The target was Immunity protein 22 from Paenibacillaceae.

Target sequence: MKHVVAMWGTNCRSEEELAAFARPGYTEDGDAIPSEFMSSTGLSWIDEDFMEVHLLPDEESREAFVQYLKQDYASDPDRFAPQVPDSLGESMAPYPSVIVLHGNDSRYGSVNEVLFSLAESGSEVGQQPVPLIAKIVYETEER

Starting nanobody, numbered sequentially along the chain: QVQLQESGGGLVQAGGSLRLSCAASGNTFSIFLMGWYRQAPGKEREFVAAIFRNGIANYADSVKGRFTISRDNAKNTVYLQMNSLKPEDTAVYYCASTLKTYWGQGTQVTVSS

The predicted pose of the binder on its target:
């Protein structure tokens, strides 16, 4: 099973601002309304149960978040943690907040597969309103 | 801000069962991982179980097969079903959120032999 973890930097500085920016809306009929984040990144639909938003105002919070990614975030940390870039802390530093999405190609029900098609962060320099700062792909065994 | 409130602790005989609840309020959109930690007198706080918004759960080896964590996202509430309780499960049980930024006040669980 392939996994993708994508991360974007944002200028949101409070939990309320970040939630308003990232959280999808719904019509009275239950149809999804893209958030400002989704509209800005070209994501038409996501499973928000696989979305995380993190306010990271200082170096200590960014360090705690990197440890969270390596230790707790993935169900198989031994496969995921080595793939986390050593430069991730530097890539996050310009941004007071980050948005994280997880996707997989599970044969029992895939999630957010559009994330595999994202352009890698190194190909576009600082020109996007919500820059992609990491795209991490890894594999696990399905048993 | 997020507030966490535990409930469901108490006194139970060995082999008995308890169900703990942790209700989250405030800005709950930023709550992704919710979990339970416990602290016995004179010991360090230890991990018990945690569950992500997507339903993936993890357990400490000492509670696997006896404890079940579950989550109701609509109510922003996490539950810990504790079965086959042992005296060594006696502790204060704390609910914690993502990055352990928010903690509840704790609920006492006492298992008599």
């Amino acid at each position: 099973m392939k996994h993708v973890v994508a991360m974007w930097g944002t200028n949101c500085r409070s939990e309320e601002e970040l939630a308003a920016f990232a959280r999808p809306g719904y019509t009275e009929d239950g149809d999804a309304i893209p958030s400002e984040f989704m509209s800005s990144t070209g994501l038409s639909w996501i499973d928000e149960d696989f979305m995380e938003v993190h306010l990271l105002p200082d170096e200590e919070s960014r360090e705690a978040f990197v440890q969270y990614l390596k230790q707790d975030y993935a169900s198989d940390p031994d496969r995921f943690a080595p793939q986390v870039p050593d430069s991730l802390g530097e890539s996050m530093a310009p941004y007071p907040s980050v948005i994280v999405l997880h996707g997989n190609d599970s044969r029992y029900g895939s999630v957010n597969e559009v994330l595999f098609s994202l352009a890698e962060s190194g190909s576009e320099v600082g020109q996007q309103p919500v820059p992609l700062i990491a795209k991490i792909v890894y594999e696990t065994e399905e048993r | 801000q997020v507030q966490l409130q535990e409930s469901g602790g108490g006194l139970v005989q060995a082999g008995g069962s308890l169900r703990l609840s942790c209700a989250a309020s405030g800005n709950t959109f930023s709550i992704f991982l919710m979990g339970w930690y416990r602290q016995a007198p004179g010991k360090e706080r230890e991990f018990v179980a945690a569950i992500f918004r997507n339903g993936i759960a993890n357990y400490a080896d000492s509670v696997k097969g006896r404890f079940t964590i579950s989550r109701d996202n609509a109510k922003n509430t996490v539950y810990l079903q504790m079965n086959s309780l042992k005296p060594e499960d006696t502790a204060v049980y704390y609910c914690a959120s993502t990055l352990k930024t928010y903690w509840g006040q704790g609920t006492q669980v006492t298992v008599s032999s």

All structures and binding effects described here were predicted by computation rather than measured.

The first mutant combined L33I in CDR1, F52D in CDR2 and L99M in CDR3, and was predicted to bind much more weakly than the starting nanobody, which remained the current lead. The binder's Phe52 had rested against target Tyr68, Asp72 and Tyr73, while its Leu99 and, marginally, Leu33 also met Tyr68. The mutant could not be placed reliably on the target. An aspartate near target Asp72 may have been repelled, although its effect was not isolated.

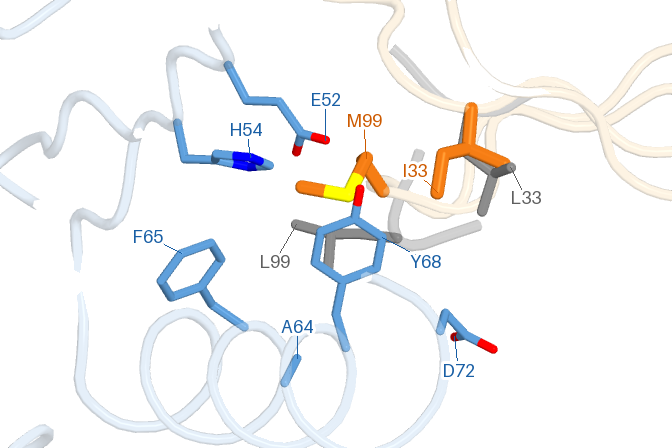
L99M and L33I overlaid on the earlier pose, with old side chains in gray, new ones in orange and target residues, including Ala64, Tyr68 and Asp72, in blue. Only one of the repeated predictions is pictured each time, with dashes for its possible hydrogen bonds; some don't hold up in repeat predictions, and the text doesn't count them.

For F52Y, N54R and L99G, the predicted effect was negative. In CDR2, Arg54 gained a salt bridge to target Glu52 and hydrogen bonds to the target backbone at Asp49 and Tyr73. However, the binder's Tyr52 kept only Tyr68 among its former partners, and Gly99, lacking a side chain, lost hold of that ring. The lost packing may have outweighed the polar gains.

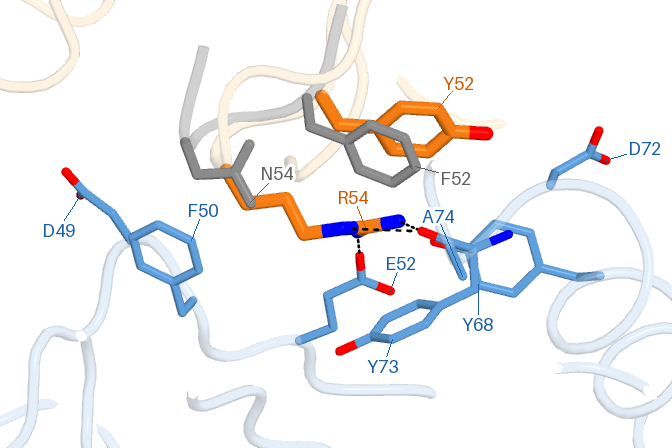
N54R and F52Y beside target Asp49, Glu52, Tyr68 and Tyr73.

A mutant carrying F32Y, L33R and F52R was expected to be a weaker binder. In CDR1, Phe32 had lain along the target strand from Met51 to His54, whereas Tyr32 met only Glu52 and His54. The binder's Arg33 settled against target Tyr68 and Asp72, while Arg52 left both, forming a salt bridge with target Glu52 and a hydrogen bond to the Tyr73 backbone. Complementary charge apparently did not compensate for the altered packing.

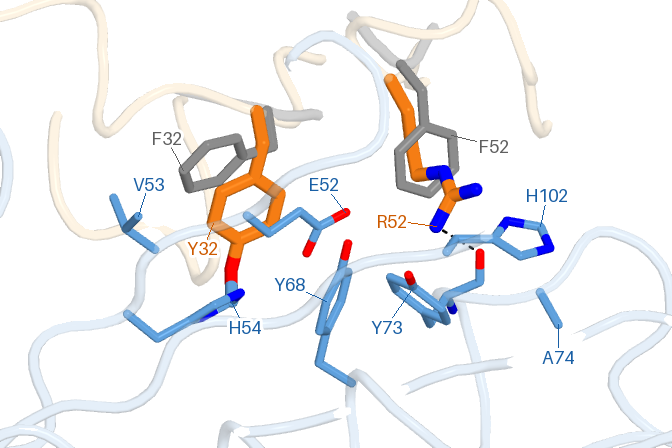
F32Y and F52R with target Glu52, His54, Tyr68 and Tyr73.

The single CDR3 substitution T98R made predicted binding much weaker. Thr98 had leaned on target Tyr68, and the mutant had no dependable binding mode. The long, charged side chain was presumably hard to accommodate in this sequence.

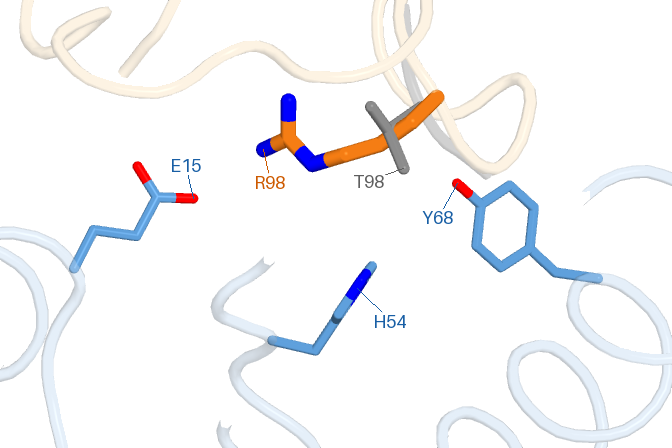
T98R superimposed on the earlier pose, near target Glu15, His54 and Tyr68.

Within CDR1, F29L, S30R and L33T together gave a far poorer predicted binder. Phe29 had spanned target Ala19, Ala22, Arg23 and Val53, while the binder's Ser30 and Leu33 only grazed the surface. Leucine may have covered that patch less fully than an aromatic ring, but no reliable complex emerged to distinguish the three substitutions.

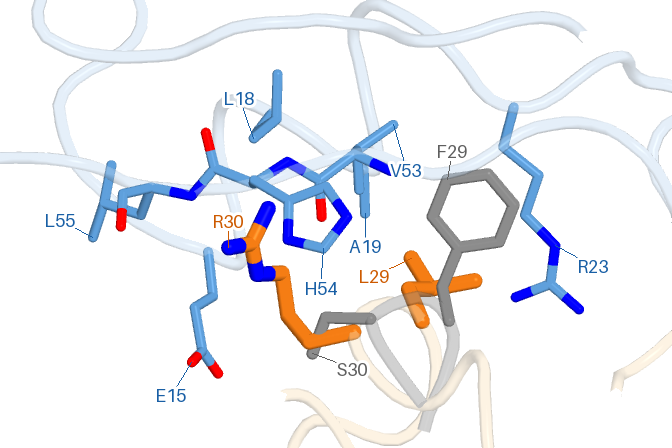
F29L and S30R on the earlier pose, with target Glu15, Ala19, Arg23 and Val53.

With F52L alone, the nanobody was predicted to bind more tightly, and this mutant became the current lead. Leu52 retained target Tyr68 and Tyr73 but gave up Asp72, against which the binder's Leu33 now packed. The binder's Asn54 also gained a backbone-to-backbone hydrogen bond with target Asp49. Contacts with target Ala22 and Met51 were lost, as was the hydrogen bond from binder Tyr102 to target Glu15. The smaller hydrophobic side chain may have let neighbouring residues settle closer while still covering both target tyrosines.

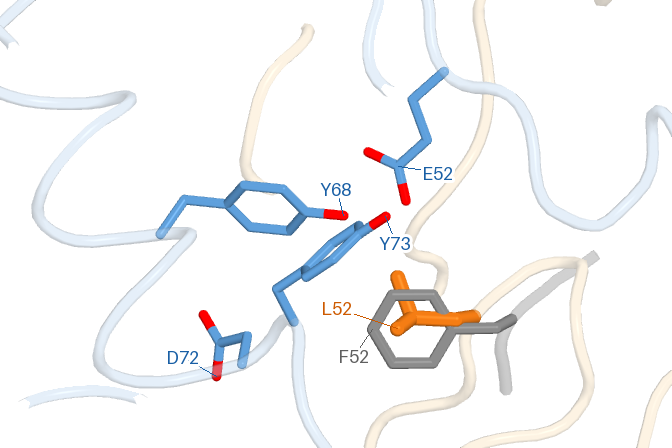
F52L among target Glu52, Tyr68, Asp72 and Tyr73.

Adding F29S, S30P and R53Q to this lead had a strongly negative predicted effect. The binder's Phe29 had covered target Ala19, Arg23 and Val53, and its Arg53 had lain against target Asp49. No convincing pose remained. Serine offers little nonpolar surface, proline restricts the backbone and glutamine removes a charge beside an acidic residue, so any of them could have contributed.

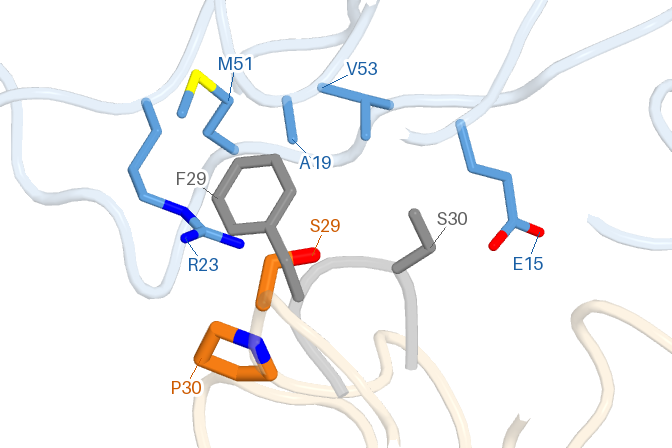
F29S and S30P overlaid on the earlier pose, beside target Glu15, Ala19, Arg23 and Val53.

The combination of R53K, L99E and Y102H was predicted to bind far more weakly than the current lead. Its position on the target was uncertain. Lysine preserved the charge next to target Asp49, and the binder's Tyr102 had only brushed target Glu15. Glutamate in place of Leu99 plausibly suited the ring of target Tyr68 poorly, though it need not have been the sole cause.

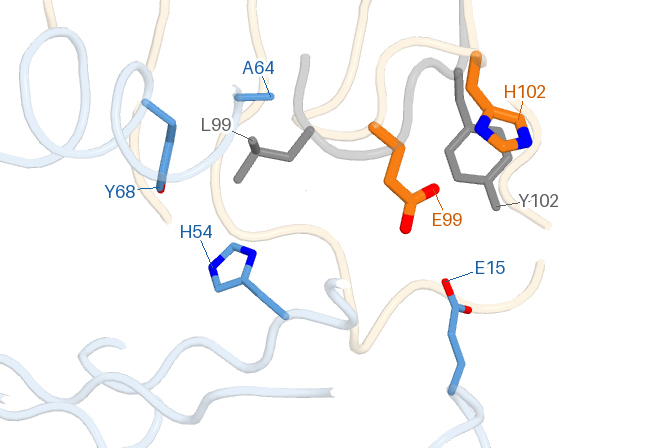
L99E and Y102H on the earlier pose, with target Glu15, Ala64 and Tyr68.

With L33Q, L99V and K100Y, predicted binding was much weaker, and no trustworthy complex was obtained. Both binder leucines had packed against target Tyr68, whereas Lys100 in CDR3 had no stable partner. Making one leucine polar and shortening the other may have eroded the hydrophobic cover on this target helix.

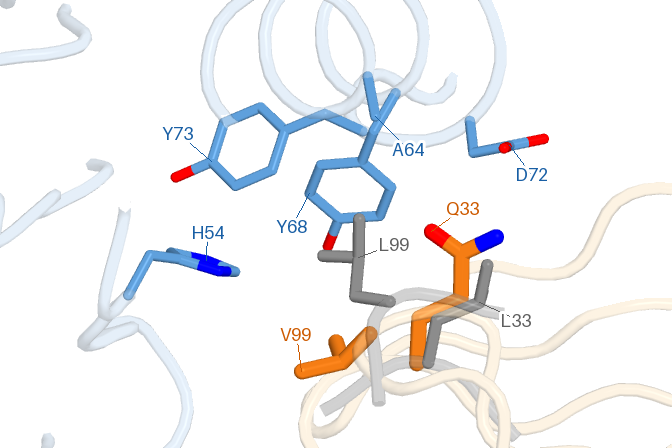
L99V and L33Q superimposed on the earlier pose, near target Ala64, Tyr68 and Asp72.

The mutant bearing L33V, R53Y and Y102F was expected to be a much weaker binder. It shortened the side chain facing target Tyr68 and Asp72, removed the positive charge beside target Asp49 and deleted a hydroxyl group from CDR3. Without a reliable pose, the contacts could not show which mattered.

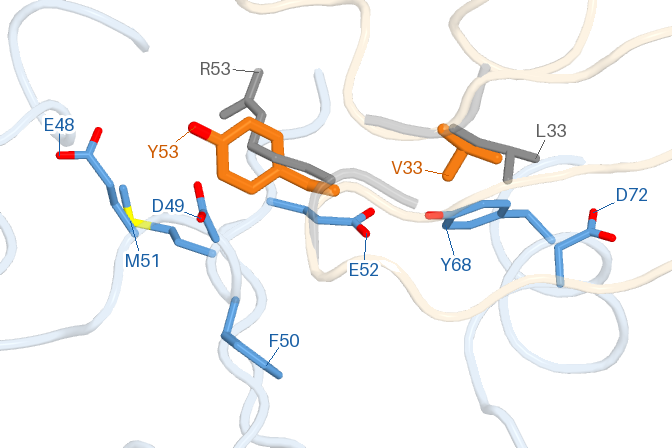
L33V and R53Y on the earlier pose, with target Asp49, Phe50, Tyr68 and Asp72.

Together, F32Y, L33G and L52I produced a poorer predicted binder. Tyr32 kept the strand contacts and added a hydrogen bond to the backbone of target Val53, and Ile52 still met target Tyr68 and Tyr73. Gly33, however, no longer reached target Tyr68 or Asp72, and CDR2 lost both the Arg53 packing and the Asn54 backbone bond at target Asp49. These losses probably exceeded the gains.

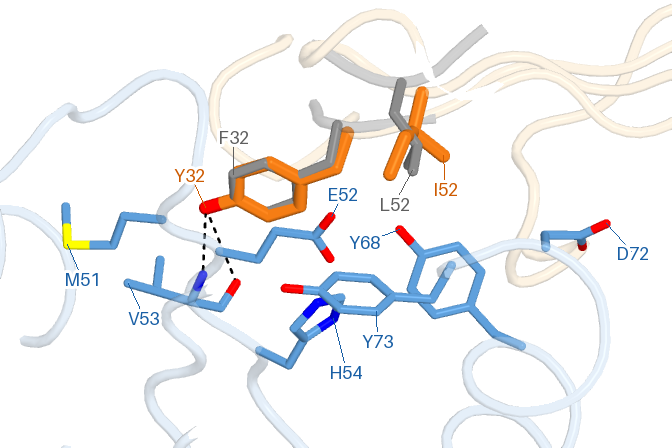
F32Y and L52I beside target Val53, His54, Tyr68 and Tyr73.

The predicted effect of S30Y, F32V and K100L was strongly negative, and the mutant found no well-defined orientation. Valine was probably too short to replace the binder's Phe32 along target Glu52, Val53 and His54. Tyrosine may also have crowded the space that the small Ser30 had occupied near target Glu15.

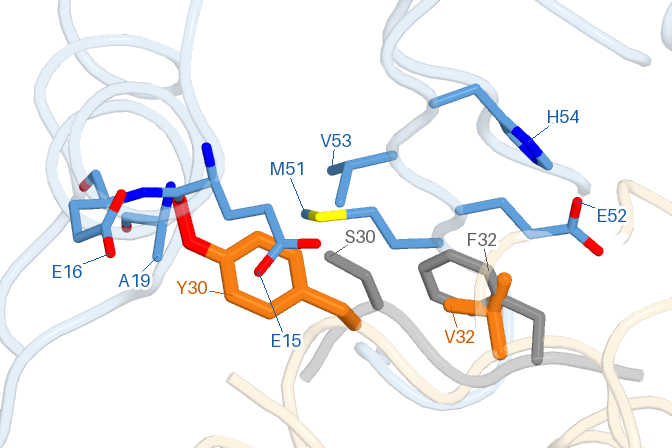
S30Y and F32V with target Glu15, Glu52, Val53 and His54.

T98R, now made in the F52L background, was predicted to bind much more weakly than the current lead. Here the binder's Thr98 had no persistent target contact to lose, and the mutant could not be placed with confidence, so the contacts did not explain the result.

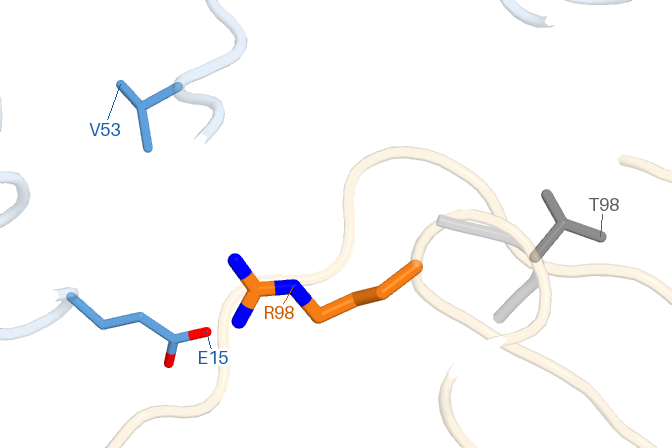
T98R overlaid on the earlier pose, with target Glu15 and Val53.

Y102S on its own gave a far poorer predicted binder, with no credible pose. The faint contact between the binder's Tyr102 and target Glu15 hardly accounted for so large an effect. The tyrosine may instead have supported the conformation of CDR3.

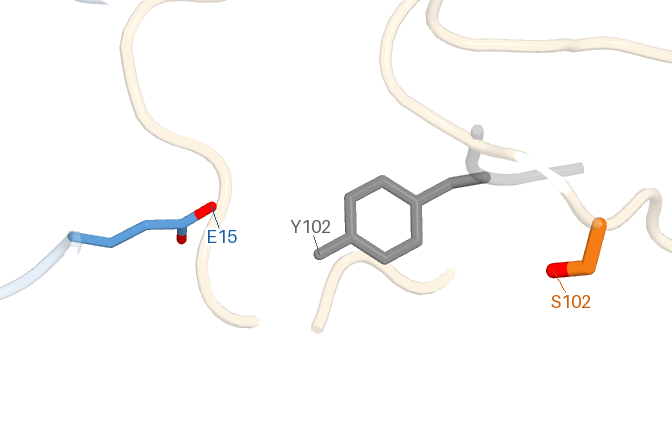
Y102S on the earlier pose, near target Glu15.

After F29W, L52M and N58R, predicted binding was weaker. Trp29 added packing on target Met51 and a hydrogen bond to target Glu48, while Arg58 in CDR2 formed a salt bridge with target Asp72 and bonded to the Gln71 backbone. Yet Met52 lost target Tyr68, and the binder's Arg53 packing and Asn54 backbone bond at target Asp49 disappeared. Those existing contacts may have been worth more than the new ones.

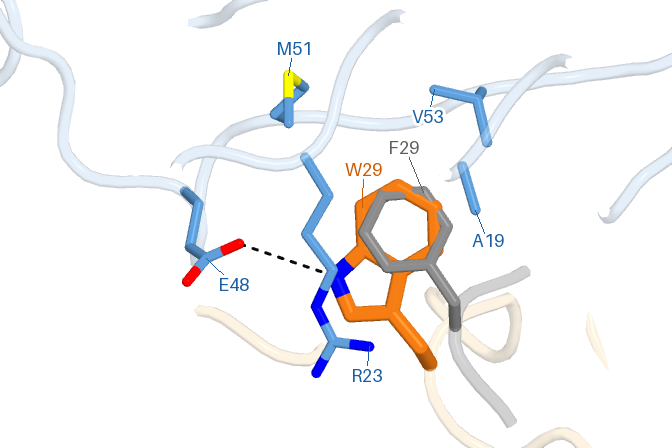
F29W among target Ala19, Arg23, Glu48, Met51 and Val53.

A mutant combining N27D, N58H and T98R was expected to be a stronger binder and replaced the current lead. In CDR1, Asn27 had only skimmed target Glu15, and Asp27 made no lasting contact. His58 packed against target Asp72 and hydrogen-bonded to its backbone, where asparagine had scarcely touched, and Arg98 formed a salt bridge with the same aspartate. Elsewhere, the binder's Ser30 gained a hydrogen bond to target Glu15, and its Leu99 reached target Ala64. Since T98R alone had twice been strongly unfavourable, the arginine apparently depended on one or both accompanying substitutions, although their separate contributions were unresolved.

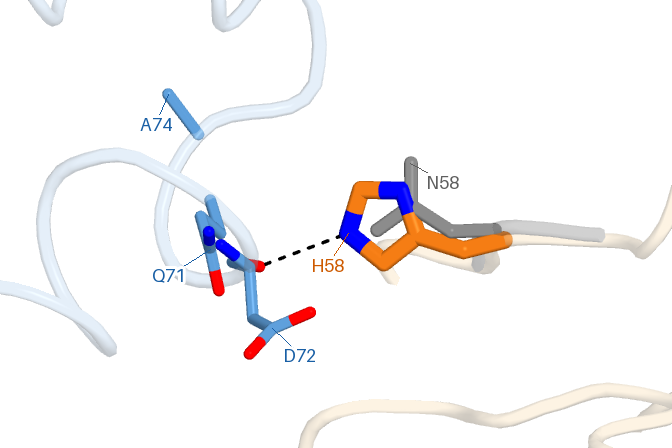
N58H beside target Gln71, Asp72 and Ala74.

The best design overall therefore carried N27D, F52L, N58H and T98R. It had a confidently modelled interface and was predicted to bind much more tightly than the starting nanobody.

Final sequence: QVQLQESGGGLVQAGGSLRLSCAASGDTFSIFLMGWYRQAPGKEREFVAAILRNGIAHYADSVKGRFTISRDNAKNTVYLQMNSLKPEDTAVYYCASRLKTYWGQGTQVTVSS

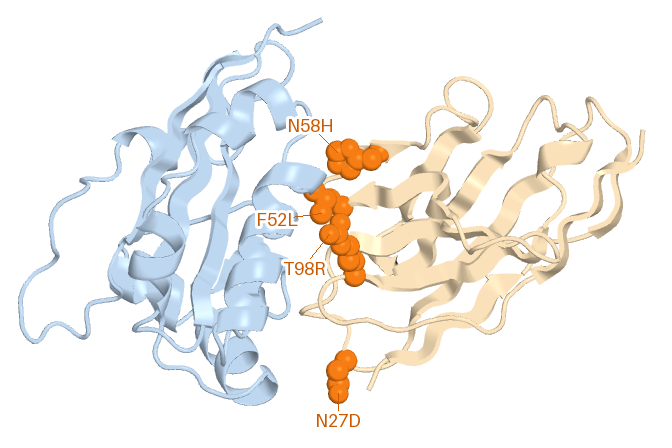
The whole final complex, with the target in pale blue, the binder in pale orange and the side chains changed by N27D, F52L, N58H and T98R as orange spheres.

Overall, the predictions favoured hydrophobic packing bordered by polar contacts to the target's acidic residues. The binder's aromatic Phe29 and Phe32 covered the target strand around Val53, while leucines at binder positions 33, 52 and 99 surrounded target Tyr68. Around this core, binder Arg53, Asn54 and framework Asn73 held target Asp49, binder Ser30 and Lys100 engaged target Glu15, and binder His58 and Arg98 converged on target Asp72. Of the retained substitutions, only F52L was shown to help by itself. The predictions argued against introducing Arg98 alone or reducing Tyr102 to serine. Less directly, because the evidence came from combined substitutions, they also disfavoured shrinking the core side chains, making them polar, or gaining salt bridges at the expense of packing on target Tyr68.